Reading an arginine-rich face of a Roseobacter lipocalin-domain protein with an antibody Fv

The most distinctive residue of this site is an arginine on a loop, just after two glutamates and an alanine. It belongs to a lipocalin/cytosolic fatty-acid binding domain-containing protein from Roseobacter, and the binder is an antibody Fv. Every structure and binding effect described here is a model's prediction, not an experimental finding.

Target: MKRLARGLALFLLAACASESVPGFRDTSVPITATTRFSPQSFSGRWQVIAAYPSALFPSCAGQQWFADLDAEPAQLTVRCGSSGVYEVPVAVDARGVLQLESAELNRPARAFWVMWMDEEARTAVVGTPGGELGWILNRDRALRPDRLEAAREIMAFNGYDVTRLQRAEP

Starting design: VH: QVQLVQSGAEVKKPGASVKVSCKASGYTFTSHEIQWVRQAPGQGLEWMGEIFPYSGSTEYTENFKDRVTMTRDTSTSTVYMELSSLRSEDTAVYYCARQPVSRTPSVLFDVWGQGTLVTVSS VL: DIQMTQSPSSLSASVGDRVTITCGASENIENDLNWYQQKPGKAPKLLIYGADNLEDGVPSRFSGSGSGTDFTLTISSLQPEDFATYYCQNLYDTPYTFGQGTKVEIK

Modelled complex:
Amino acid sequence: MKRLARGLALFLLAACASESVPGFRDTSVPITATTRFSPQSFSGRWQVIAAYPSALFPSCAGQQWFADLDAEPAQLTVRCGSSGVYEVPVAVDARGVLQLESAELNRPARAFWVMWMDEEARTAVVGTPGGELGWILNRDRALRPDRLEAAREIMAFNGYDVTRLQRAEP
Amino acid sequence: QVQLVQSGAEVKKPGASVKVSCKASGYTFTSHEIQWVRQAPGQGLEWMGEIFPYSGSTEYTENFKDRVTMTRDTSTSTVYMELSSLRSEDTAVYYCARQPVSRTPSVLFDVWGQGTLVTVSS
Amino acid sequence: DIQMTQSPSSLSASVGDRVTITCGASENIENDLNWYQQKPGKAPKLLIYGADNLEDGVPSRFSGSGSGTDFTLTISSLQPEDFATYYCQNLYDTPYTFGQGTKVEIK
């Protein structure tokens, strides 16, 4: 076979089938971004309250995000208690989309959409267009059950399967 | 240069209210939380609460939640702490402090105001 | 609320001595602990953040250690300017409670 490219094309077709990374959301539903986002409102410390299980992003007990979006370059720092610190430069647009400059993520998973933020900027819901990742974030470690349910409803509105969302371990 | 400059000393009678100001300069006021801490004469430090100037969102300790109000004025980059129903045990130095947004994955109070002495006496 | 307990409440030491101050948290606070120095009539000054990170401009004779519930501030060689009161603070969760303080006096 002088065209190993044909054998590679067949494996690439299987690889194209494997390009459908298992996601947690119905991608026929439009993903939305909040108009409440600004670099100022999202900057600071966030506690991860709930997340979808994925190998595409650090996952750990007591995960926190430190967003410094007024800086040049803007940066997201993920802290996993004593397990590690992951610093990711980001590019931010006015819609609340964070474009992560990380070689470790799939292209669709590198666009973090701030889908919702409450009026006081204390609770946020973040997702990806492909649904590979998703989070409920809060400034405090505790989030009232009724507010957690409201955040889950926002994820569902954006097409996420909330039955697969897991409460983060402290 | 990041600075927090507080209003001057106050003398109040029991039952009155006091409003202490904390004017910020040298940084993006709305991006960083402001903390309030008091210290009675000869005593330790007591955290009272915090305000997020972007939204005006506040959190107070249980001891103060019924008597304290924190507000901000974004046009003057100023935070206010008002304590009502003053008692003699409220005599203290009141500090504001900045909790910065930074690349460091730690919470810290990096810049403190000079303090405001509030004396409550008959 | 997280209670922070410092020990000792006061100590006397000579210039050049190694001084240790301990701080115990009533529950696991990971490494979310700060140390402050306060001199009479002045605002507190941040020394150590995140249990063991030295703040810029703080002399290297100061160091912090510990995690979880047990923390230590160490001054490796006490200097005359280190006469002050030292406080630990919980940053894990609100209220951001302080220890009661440790007064360091020079003999």
């Amino acid at each position: 076979m002088k065209r190993l490219a044909r054998g590679l094309a067949l494996f690439l077709l299987a690889a194209c089938a494997s390009e459908s990374v298992p996601g947690f959301r119905d991608t026929s539903v439009p993903i939305t971004a909040t108009t409440r986002f600004s670099p100022q409102s999202f900057s600071g410390r966030w506690q991860v309250i709930a997340a979808y299980p994925s190998a595409l992003f650090p996952s750990c007990a007591g995960q926190q995000w430190f967003a410094d979006l007024d800086a040049e370059p803007a940066q997201l720092t993920v802290r996993c208690g004593s397990s590690g610190v992951y610093e990711v430069p980001v590019a931010v647009d006015a819609r609340g989309v964070l474009q992560l400059e990380s070689a470790e993520l799939n292209r669709p998973a590198r666009a973090f959409w701030v889908m919702w933020m409450d009026e006081e900027a204390r609770t946020a819901v973040v997702g990806t267009p492909g649904g590979e990742l998703g989070w409920i974030l809060n400034r405090d470690r505790a989030l009232r059950p009724d507010r957690l349910e409201a955040a889950r409803e926002i994820m569902a509105f954006n097409g996420y399967d909330v039955t697969r969302l897991q409460r983060a371990e402290p | 240069q990041v600075q927090l400059v507080q209003s001057g000393a106050e003398v109040k009678k029991p039952g009155a209210s006091v409003k202490v100001s904390c004017k910020a300069s040298g940084y993006t006021f709305t991006s960083h939380e402001i903390q309030w801490v008091r210290q009675a004469p000869g005593q330790g430090l007591e955290w009272m609460g915090e305000i997020f100037p972007y939204s005006g969102s506040t959190e107070y300790t249980e001891n103060f939640k019924d008597r304290v109000t924190m507000t901000r004025d974004t046009s003057t980059s100023t935070v206010y702490m008002e304590l009502s129903s003053l008692r003699s045990e409220d005599t203290a130095v009141y500090y504001c402090a900045r909790q910065p947004v930074s690349r460091t994955p730690s919470v810290l109070f990096d810049v403190w105001g000079q303090g405001t002495l509030v004396t409550v006496s008959s | 609320d997280i209670q922070m307990t410092q020990s000792p409440s006061s100590l006397s030491a000579s210039v050049g001595d190694r001084v240790t101050i301990t701080c115990g948290a009533s529950e696991n606070i990971e490494n979310d602990l700060n140390w402050y120095q306060q001199k009479p009539g002045k605002a507190p000054k941040l020394l150590i953040y995140g249990a063991d990170n030295l703040e810029d401009g703080v002399p290297s004779r100061f160091s912090g250690s510990g995690s979880g519930t047990d923390f230590t501030l160490t001054i490796s060689s006490l200097q005359p300017e280190d006469f002050a009161t030292y406080y630990c603070q919980n940053l894990y969760d609100t209220p951001y409670t302080f220890g009661q303080g440790t007064k360091v006096e020079i003999k």

Numbering is sequential along each chain, not an antibody scheme. Binder residues carry the label VH or VL; unlabelled residues are the target's.

The arginine is Arg122. In the starting design it forms a salt bridge with VH Glu59, while Asp140 lies close to the acids VH Glu50 and VH Glu59. Further along, Arg79 and Arg141 face VL Asp32, and VH Pro105 packs against Phe66, Thr77, Arg79 and Val85. The starting design is the first baseline; each variant is compared with the baseline of its moment.

1. The first variant places asparagine at VH Ser31, in CDR-H1, and tryptophan at VL Tyr96, in CDR-L3. Ser31 hydrogen-bonds to Asp70, and Tyr96 to Arg45. Judged against the baseline, the variant is predicted to bind far worse, so the baseline stands. The model finds no dependable placement for either new residue. Tryptophan's extra bulk may contribute, but the pair leaves the cause open.

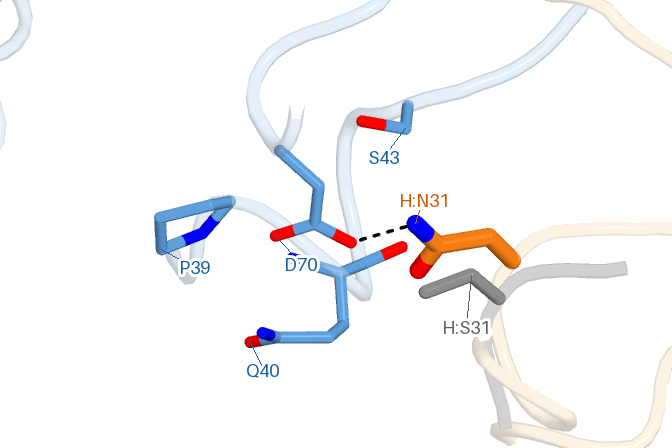
Asparagine in place of VH Ser31, with the old side chain gray, the new one orange, and target residues Pro39, Gln40, Ser43 and Asp70 blue. Only one of the repeated predictions is pictured each time, with dashes for its possible hydrogen bonds; the discussion ignores those that don't recur across predictions.

2. Next come lysine in place of VH Phe52, in CDR-H2, and asparagine in place of VH Arg103, in CDR-H3. Phe52 makes only light contact with the target, around Gln40, Ser41, Glu120, Ala121 and Arg139. Arg103 hydrogen-bonds to Gln75 and to the backbone of Pro73. Binding to the target drops sharply, per the model, and the baseline is kept. No trustworthy pose emerges. Trading an aromatic ring for a positive charge near Arg139 may hurt, though Arg103 changes too.

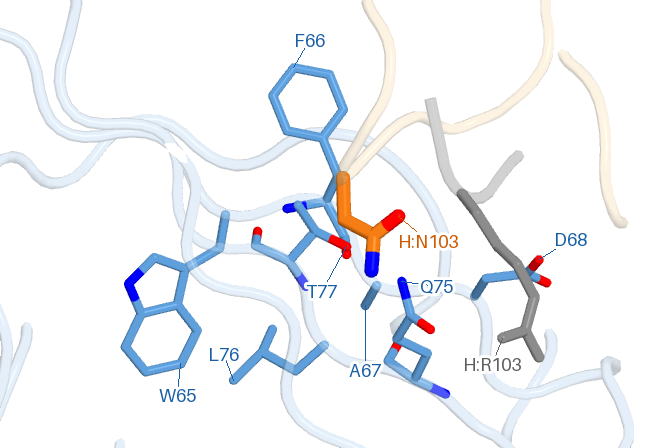
Asparagine in place of VH Arg103, laid onto the earlier design's pose, near target residues Asp68, Gln75 and Thr77.

3. Here proline replaces VH Glu59, in CDR-H2, and leucine replaces VL Asp32, in CDR-L1. Glu59 bridges Arg122; Asp32 bridges Arg79 and Arg141. Where both substitutions are made, the binder's predicted affinity falls a long way, and the baseline is unchanged. The interface can no longer be modelled with confidence. Two acids facing arginines are gone, a likely reason, though their shares cannot be separated.

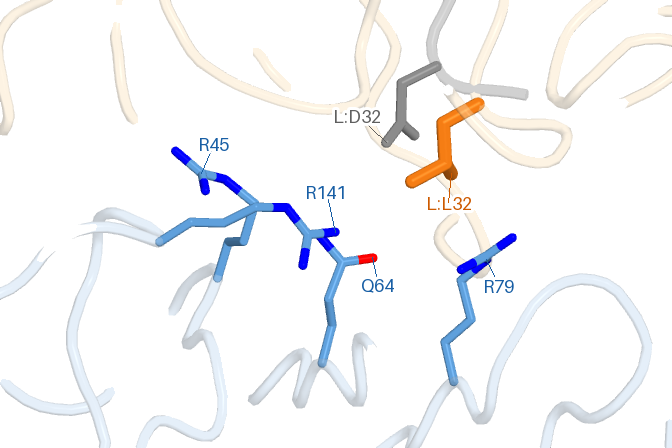
Leucine in place of VL Asp32, near target residues Arg45, Gln64, Arg79 and Arg141.

4. This variant carries tyrosine in place of VH Ser106, in CDR-H3, and phenylalanine in place of VL Tyr96. Ser106 only grazes Phe66 and Arg79, while Tyr96 hydrogen-bonds to Arg45. Its binding is predicted to be about equal to the baseline's, and neither substitution is carried forward. Tyr106 now packs on Arg79, and VH Ser57 gains a hydrogen bond to Arg122. Phe96 keeps slight contact with Arg45, but the VL Leu91 backbone bond to Arg45 and the Glu59 bridge to Arg122 are lost. Gains and losses may simply cancel.

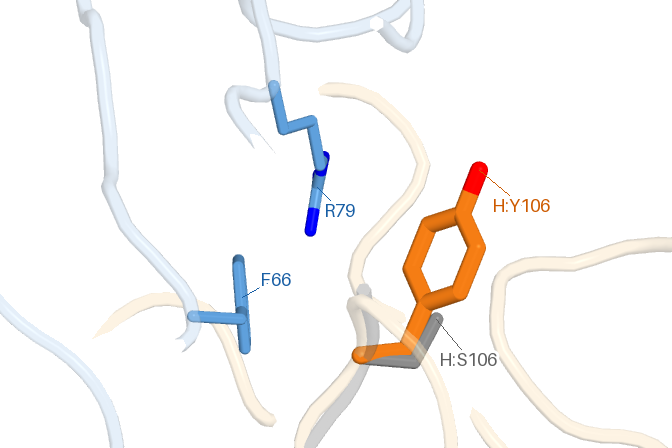
Tyrosine in place of VH Ser106, near target residues Phe66 and Arg79.

5. Tryptophan now replaces VH Tyr54, in CDR-H2, which packs on Gln40 and Ser41, and histidine replaces VH Arg103. Binding to the target rises, per the model, and both substitutions enter the baseline. Trp54 packs on Gln40, Ser41 and also Ala121. His103 packs on Gln75, and its backbone hydrogen-bonds to Asp68 and Thr77. The wider aromatic contact may help, but the histidine could equally be responsible.

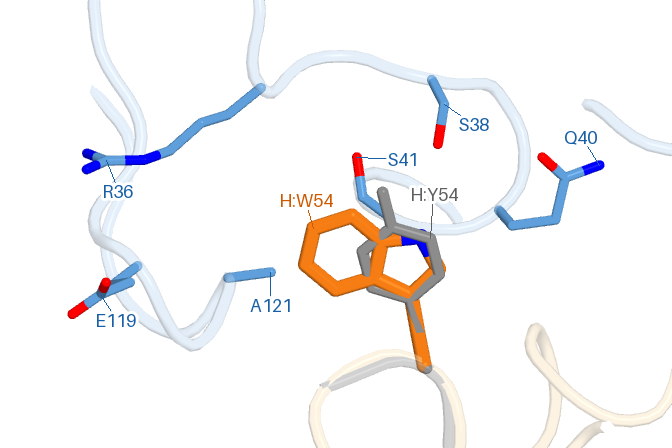
Tryptophan in place of VH Tyr54, near target residues Gln40, Ser41 and Ala121.

6. Methionine replaces VH Glu33, in CDR-H1, which bridges Arg122, and tyrosine replaces VH Trp54, which packs on Gln40, Ser41 and Ala121. Where the two are made together, affinity is predicted to slip badly, and the baseline keeps Glu33 and Trp54. The model gives no reliable pose. Losing a negative charge beside Arg122 may matter, but the pair does not isolate it.

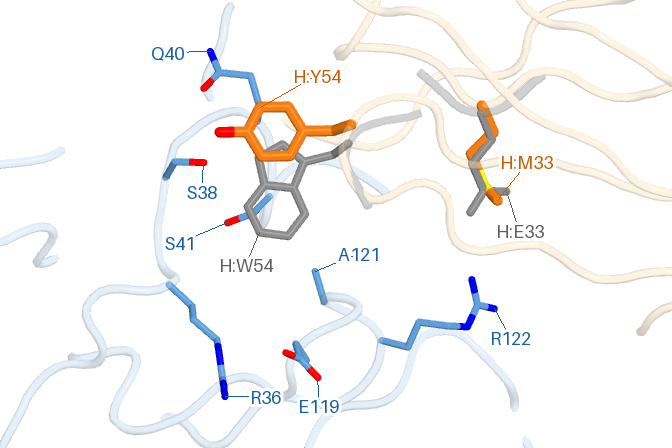
Tyrosine in place of VH Trp54 and methionine in place of VH Glu33, laid onto the earlier design's pose, near target residues Gln40, Ser41, Ala121 and Arg122.

7. A single substitution puts lysine at VL Thr94, in CDR-L3, a residue with no steady target contact. Judged against the baseline, it is predicted to bind better, and Lys94 is carried forward. Lys94 bridges Asp140, despite lying close to the like-charged Arg122. Around Arg122, VH Glu50 gains a salt bridge, Ser57 a hydrogen bond and Glu59 packing. A positive charge probably suits Asp140, which otherwise sits near binder acids.

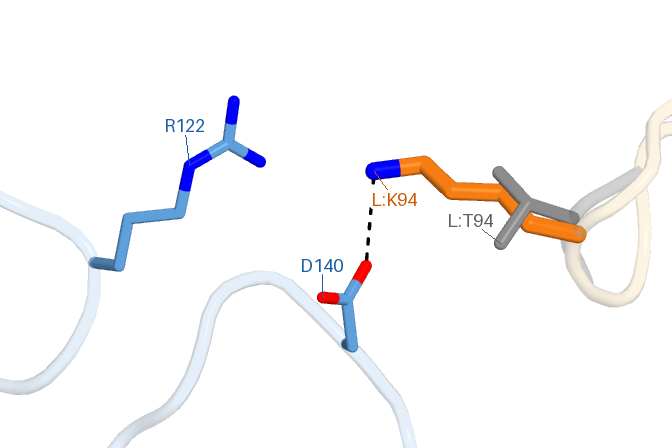
Lysine in place of VL Thr94, near target residues Arg122 and Asp140.

8. Glutamine replaces VH Glu59, which packs on and bridges Arg122, and methionine replaces VL Tyr92, in CDR-L3, which packs on Arg141 and hydrogen-bonds to it through its backbone. Binding to the target holds steady, per the model, and the baseline is retained. Gln59 still packs on Arg122 and hydrogen-bonds to Asp140. Met92 packs on Arg141, its backbone now bonding to Arg45. VL Glu27 and Asp93 gain bridges to Arg141, while Asp32 exchanges Arg141 for Arg45. These new charge pairs may offset the lost one.

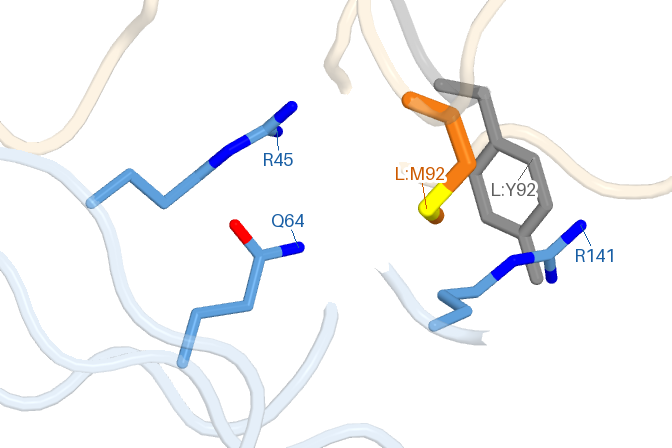
Methionine in place of VL Tyr92, near target residues Arg45, Gln64 and Arg141.

9. Arginine replaces VH Ser55, in CDR-H2, and tryptophan replaces VL Tyr96. Ser55 packs on Glu120 and hydrogen-bonds to its backbone; Tyr96 hydrogen-bonds to Arg45. Where both are made, predicted affinity falls heavily, and the baseline stays. Arg55 reaches the backbone of Glu119 instead, Trp96 merely grazes Arg45, and Glu59 loses Arg122. Arginine's size and charge may disturb this small-residue position, but Trp96 may share the blame.

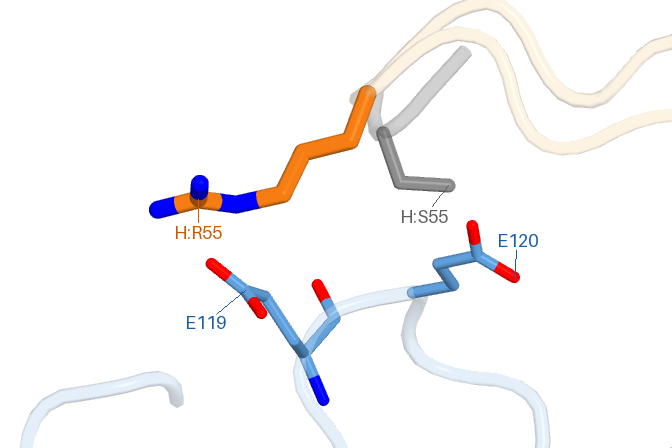
Arginine in place of VH Ser55, near target residues Glu119 and Glu120.

10. Valine replaces VH Glu50, in CDR-H2, which bridges Arg122, and glycine replaces VL Asp93, which packs on Arg141. The variant is judged far worse than the baseline in predicted binding, and neither change is kept. The modelled complex loses its definition. Valine cannot offer Arg122 a negative charge, a plausible reason, although Asp93 is altered as well.

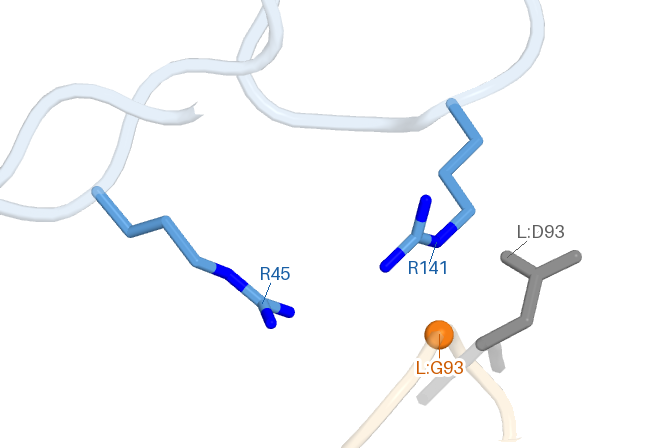
Glycine in place of VL Asp93, laid onto the earlier design's pose, near target residues Arg45 and Arg141.

11. Methionine replaces VH Glu33, now only lightly touching Arg122, and VL Leu91, in CDR-L3, whose backbone hydrogen-bonds to Arg45. Binding to the target improves, per the model, and both methionines join the baseline. Met33 has no steady target contact, and Met91 keeps the backbone bond. Ser57 loses its hydrogen bond to Glu120, and VH Val101 its packing on Gly44. The contacts do not explain the gain.

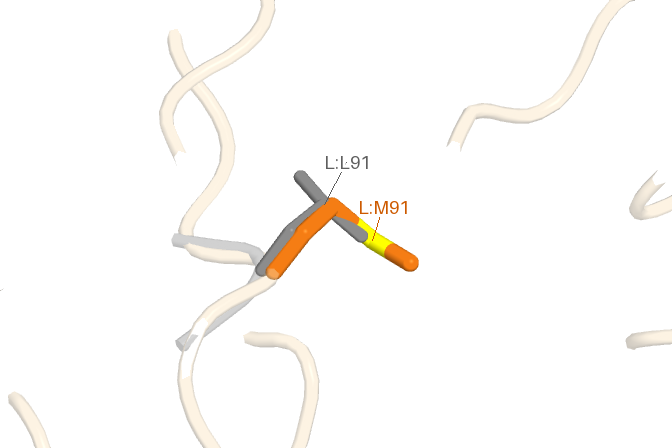
Methionine in place of VL Leu91, with no target residue close enough to be drawn.

12. Tyrosine replaces VH Trp54, which packs on Gln40, Ser41 and Ala121, and lysine replaces VH Pro100, in CDR-H3, which has no steady contact. Where both are made, affinity is predicted to climb, and both are carried forward. Tyr54 keeps all three packing contacts and hydrogen-bonds to the backbone of Arg36. Lys100 touches nothing steadily. VH Thr28 now packs on Asp70, and Val101 shifts from Ser43 and Asp68 to Gly44 and Phe66. Tyrosine's added polar contact may help, but the lysine is not ruled out.

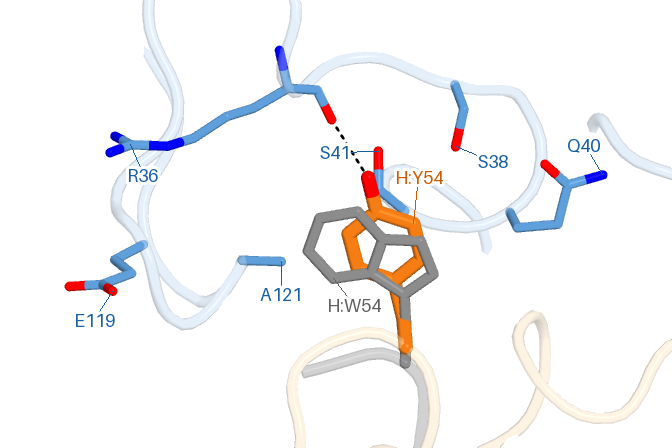
Tyrosine in place of VH Trp54, near target residues Arg36, Gln40, Ser41 and Ala121.

13. Glycine replaces VH Tyr54, with its packing and its bond to Arg36, and arginine replaces VL Asp32, which bridges Arg79. The variant is predicted to bind far worse than the baseline, which stands. No credible pose remains. Glycine has no side chain to pack, and arginine would set like charge against Arg79; either could be to blame.

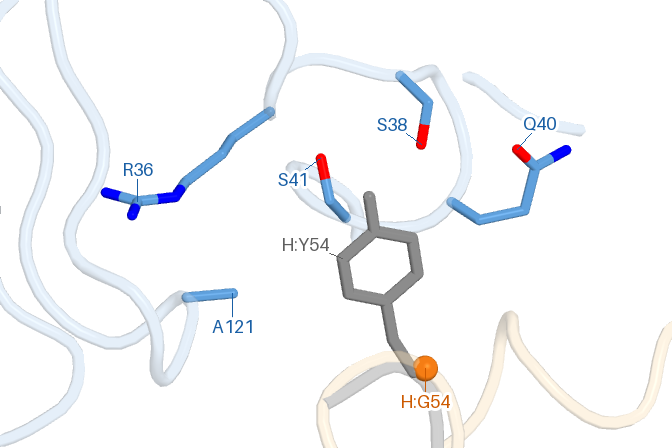
Glycine in place of VH Tyr54, laid onto the earlier design's pose, near target residues Arg36, Gln40, Ser41 and Ala121.

14. Arginine alone replaces VH Ser57, in CDR-H2, which packs on Glu120 and Arg122 and hydrogen-bonds to Arg122. Binding to the target drops steeply, per the model, and Ser57 stays. Arg57 still packs on both residues but lies close to Arg122 and Arg139, and Glu50 loses its bridge to Arg122. Repulsion between like charges is the likely reason.

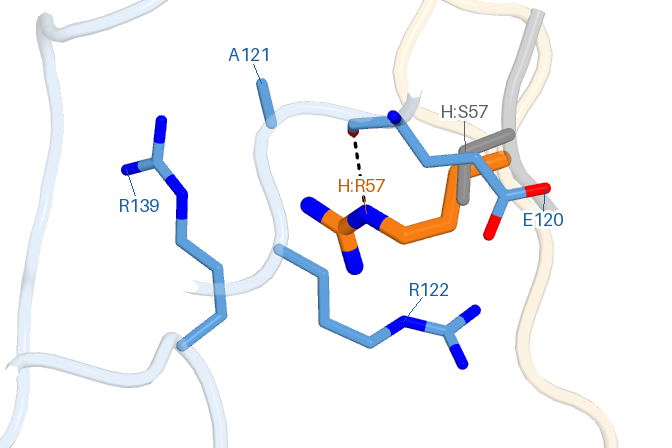
Arginine in place of VH Ser57, near target residues Glu120, Arg122 and Arg139.

15. Lysine replaces VH Phe52, now packing on Ser41 and Ala121, and asparagine replaces VL Asp93, which packs on Arg141. Where both are made, predicted affinity collapses, and the baseline is unchanged. Neither new residue can be placed with confidence. Losing the aromatic ring at 52 and the negative charge at 93 may each matter.

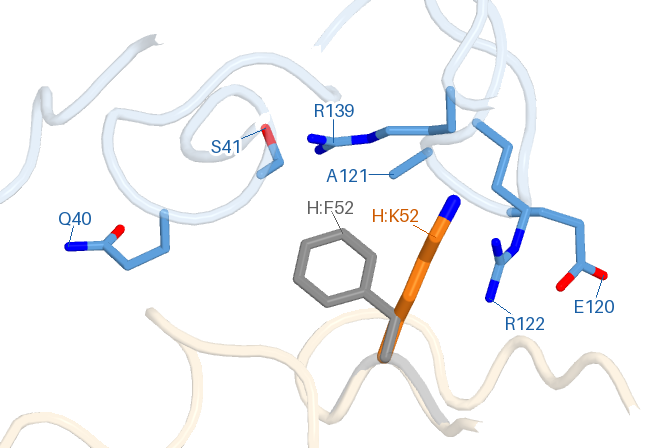
Lysine in place of VH Phe52, laid onto the earlier design's pose, near target residues Ser41, Ala121 and Arg139.

The best design overall is therefore the variant from paragraph 12, predicted to bind far better than the start. It carries VH Met33, Lys100 and His103, and VL Met91 and Lys94; VH position 54 is tyrosine again.

Final design: VH: QVQLVQSGAEVKKPGASVKVSCKASGYTFTSHMIQWVRQAPGQGLEWMGEIFPYSGSTEYTENFKDRVTMTRDTSTSTVYMELSSLRSEDTAVYYCARQKVSHTPSVLFDVWGQGTLVTVSS VL: DIQMTQSPSSLSASVGDRVTITCGASENIENDLNWYQQKPGKAPKLLIYGADNLEDGVPSRFSGSGSGTDFTLTISSLQPEDFATYYCQNMYDKPYTFGQGTKVEIK

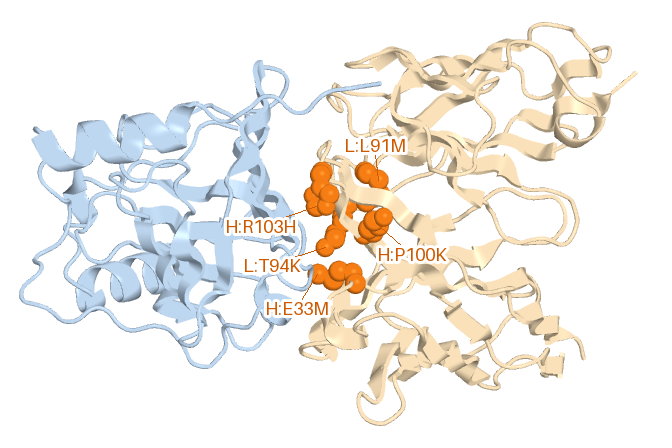
The whole final complex, with the target pale blue, the binder pale orange, and side chains that differ from the start shown as orange spheres.

What this target wants from a binder

The predictions favor acids opposite the arginines. VH Glu50 serves Arg122 and VL Asp32 serves Arg79; every replacement tried at either does badly, though always alongside another change. VH Glu59 also serves Arg122, but glutamine appears tolerable there. Asp140 favors a positive partner, and VL Lys94, tested alone, is the clearest gain.

Around Gln40, Ser41 and Ala121, the predictions favor aromatic side chains at VH 52 and 54. At 54 both tyrosine and tryptophan appear in improved designs, so the neighbors seem to decide between them. VH Ser55 and Ser57 are best left small: arginine at 57 is clearly unfavorable, and at 55 probably so. At VL 96, tyrosine or phenylalanine seems acceptable, while tryptophan appears only in poor variants. VL Asp93 is also best kept, with the same doubt about paired changes.

Above all, avoid adding positive charge near Arg79, Arg122 and Arg139 unless, like VL Lys94, it finds an acid to pair with. VH Pro105, which packs on Phe66, Thr77, Arg79 and Val85, is never varied, so its importance remains an inference from contacts alone.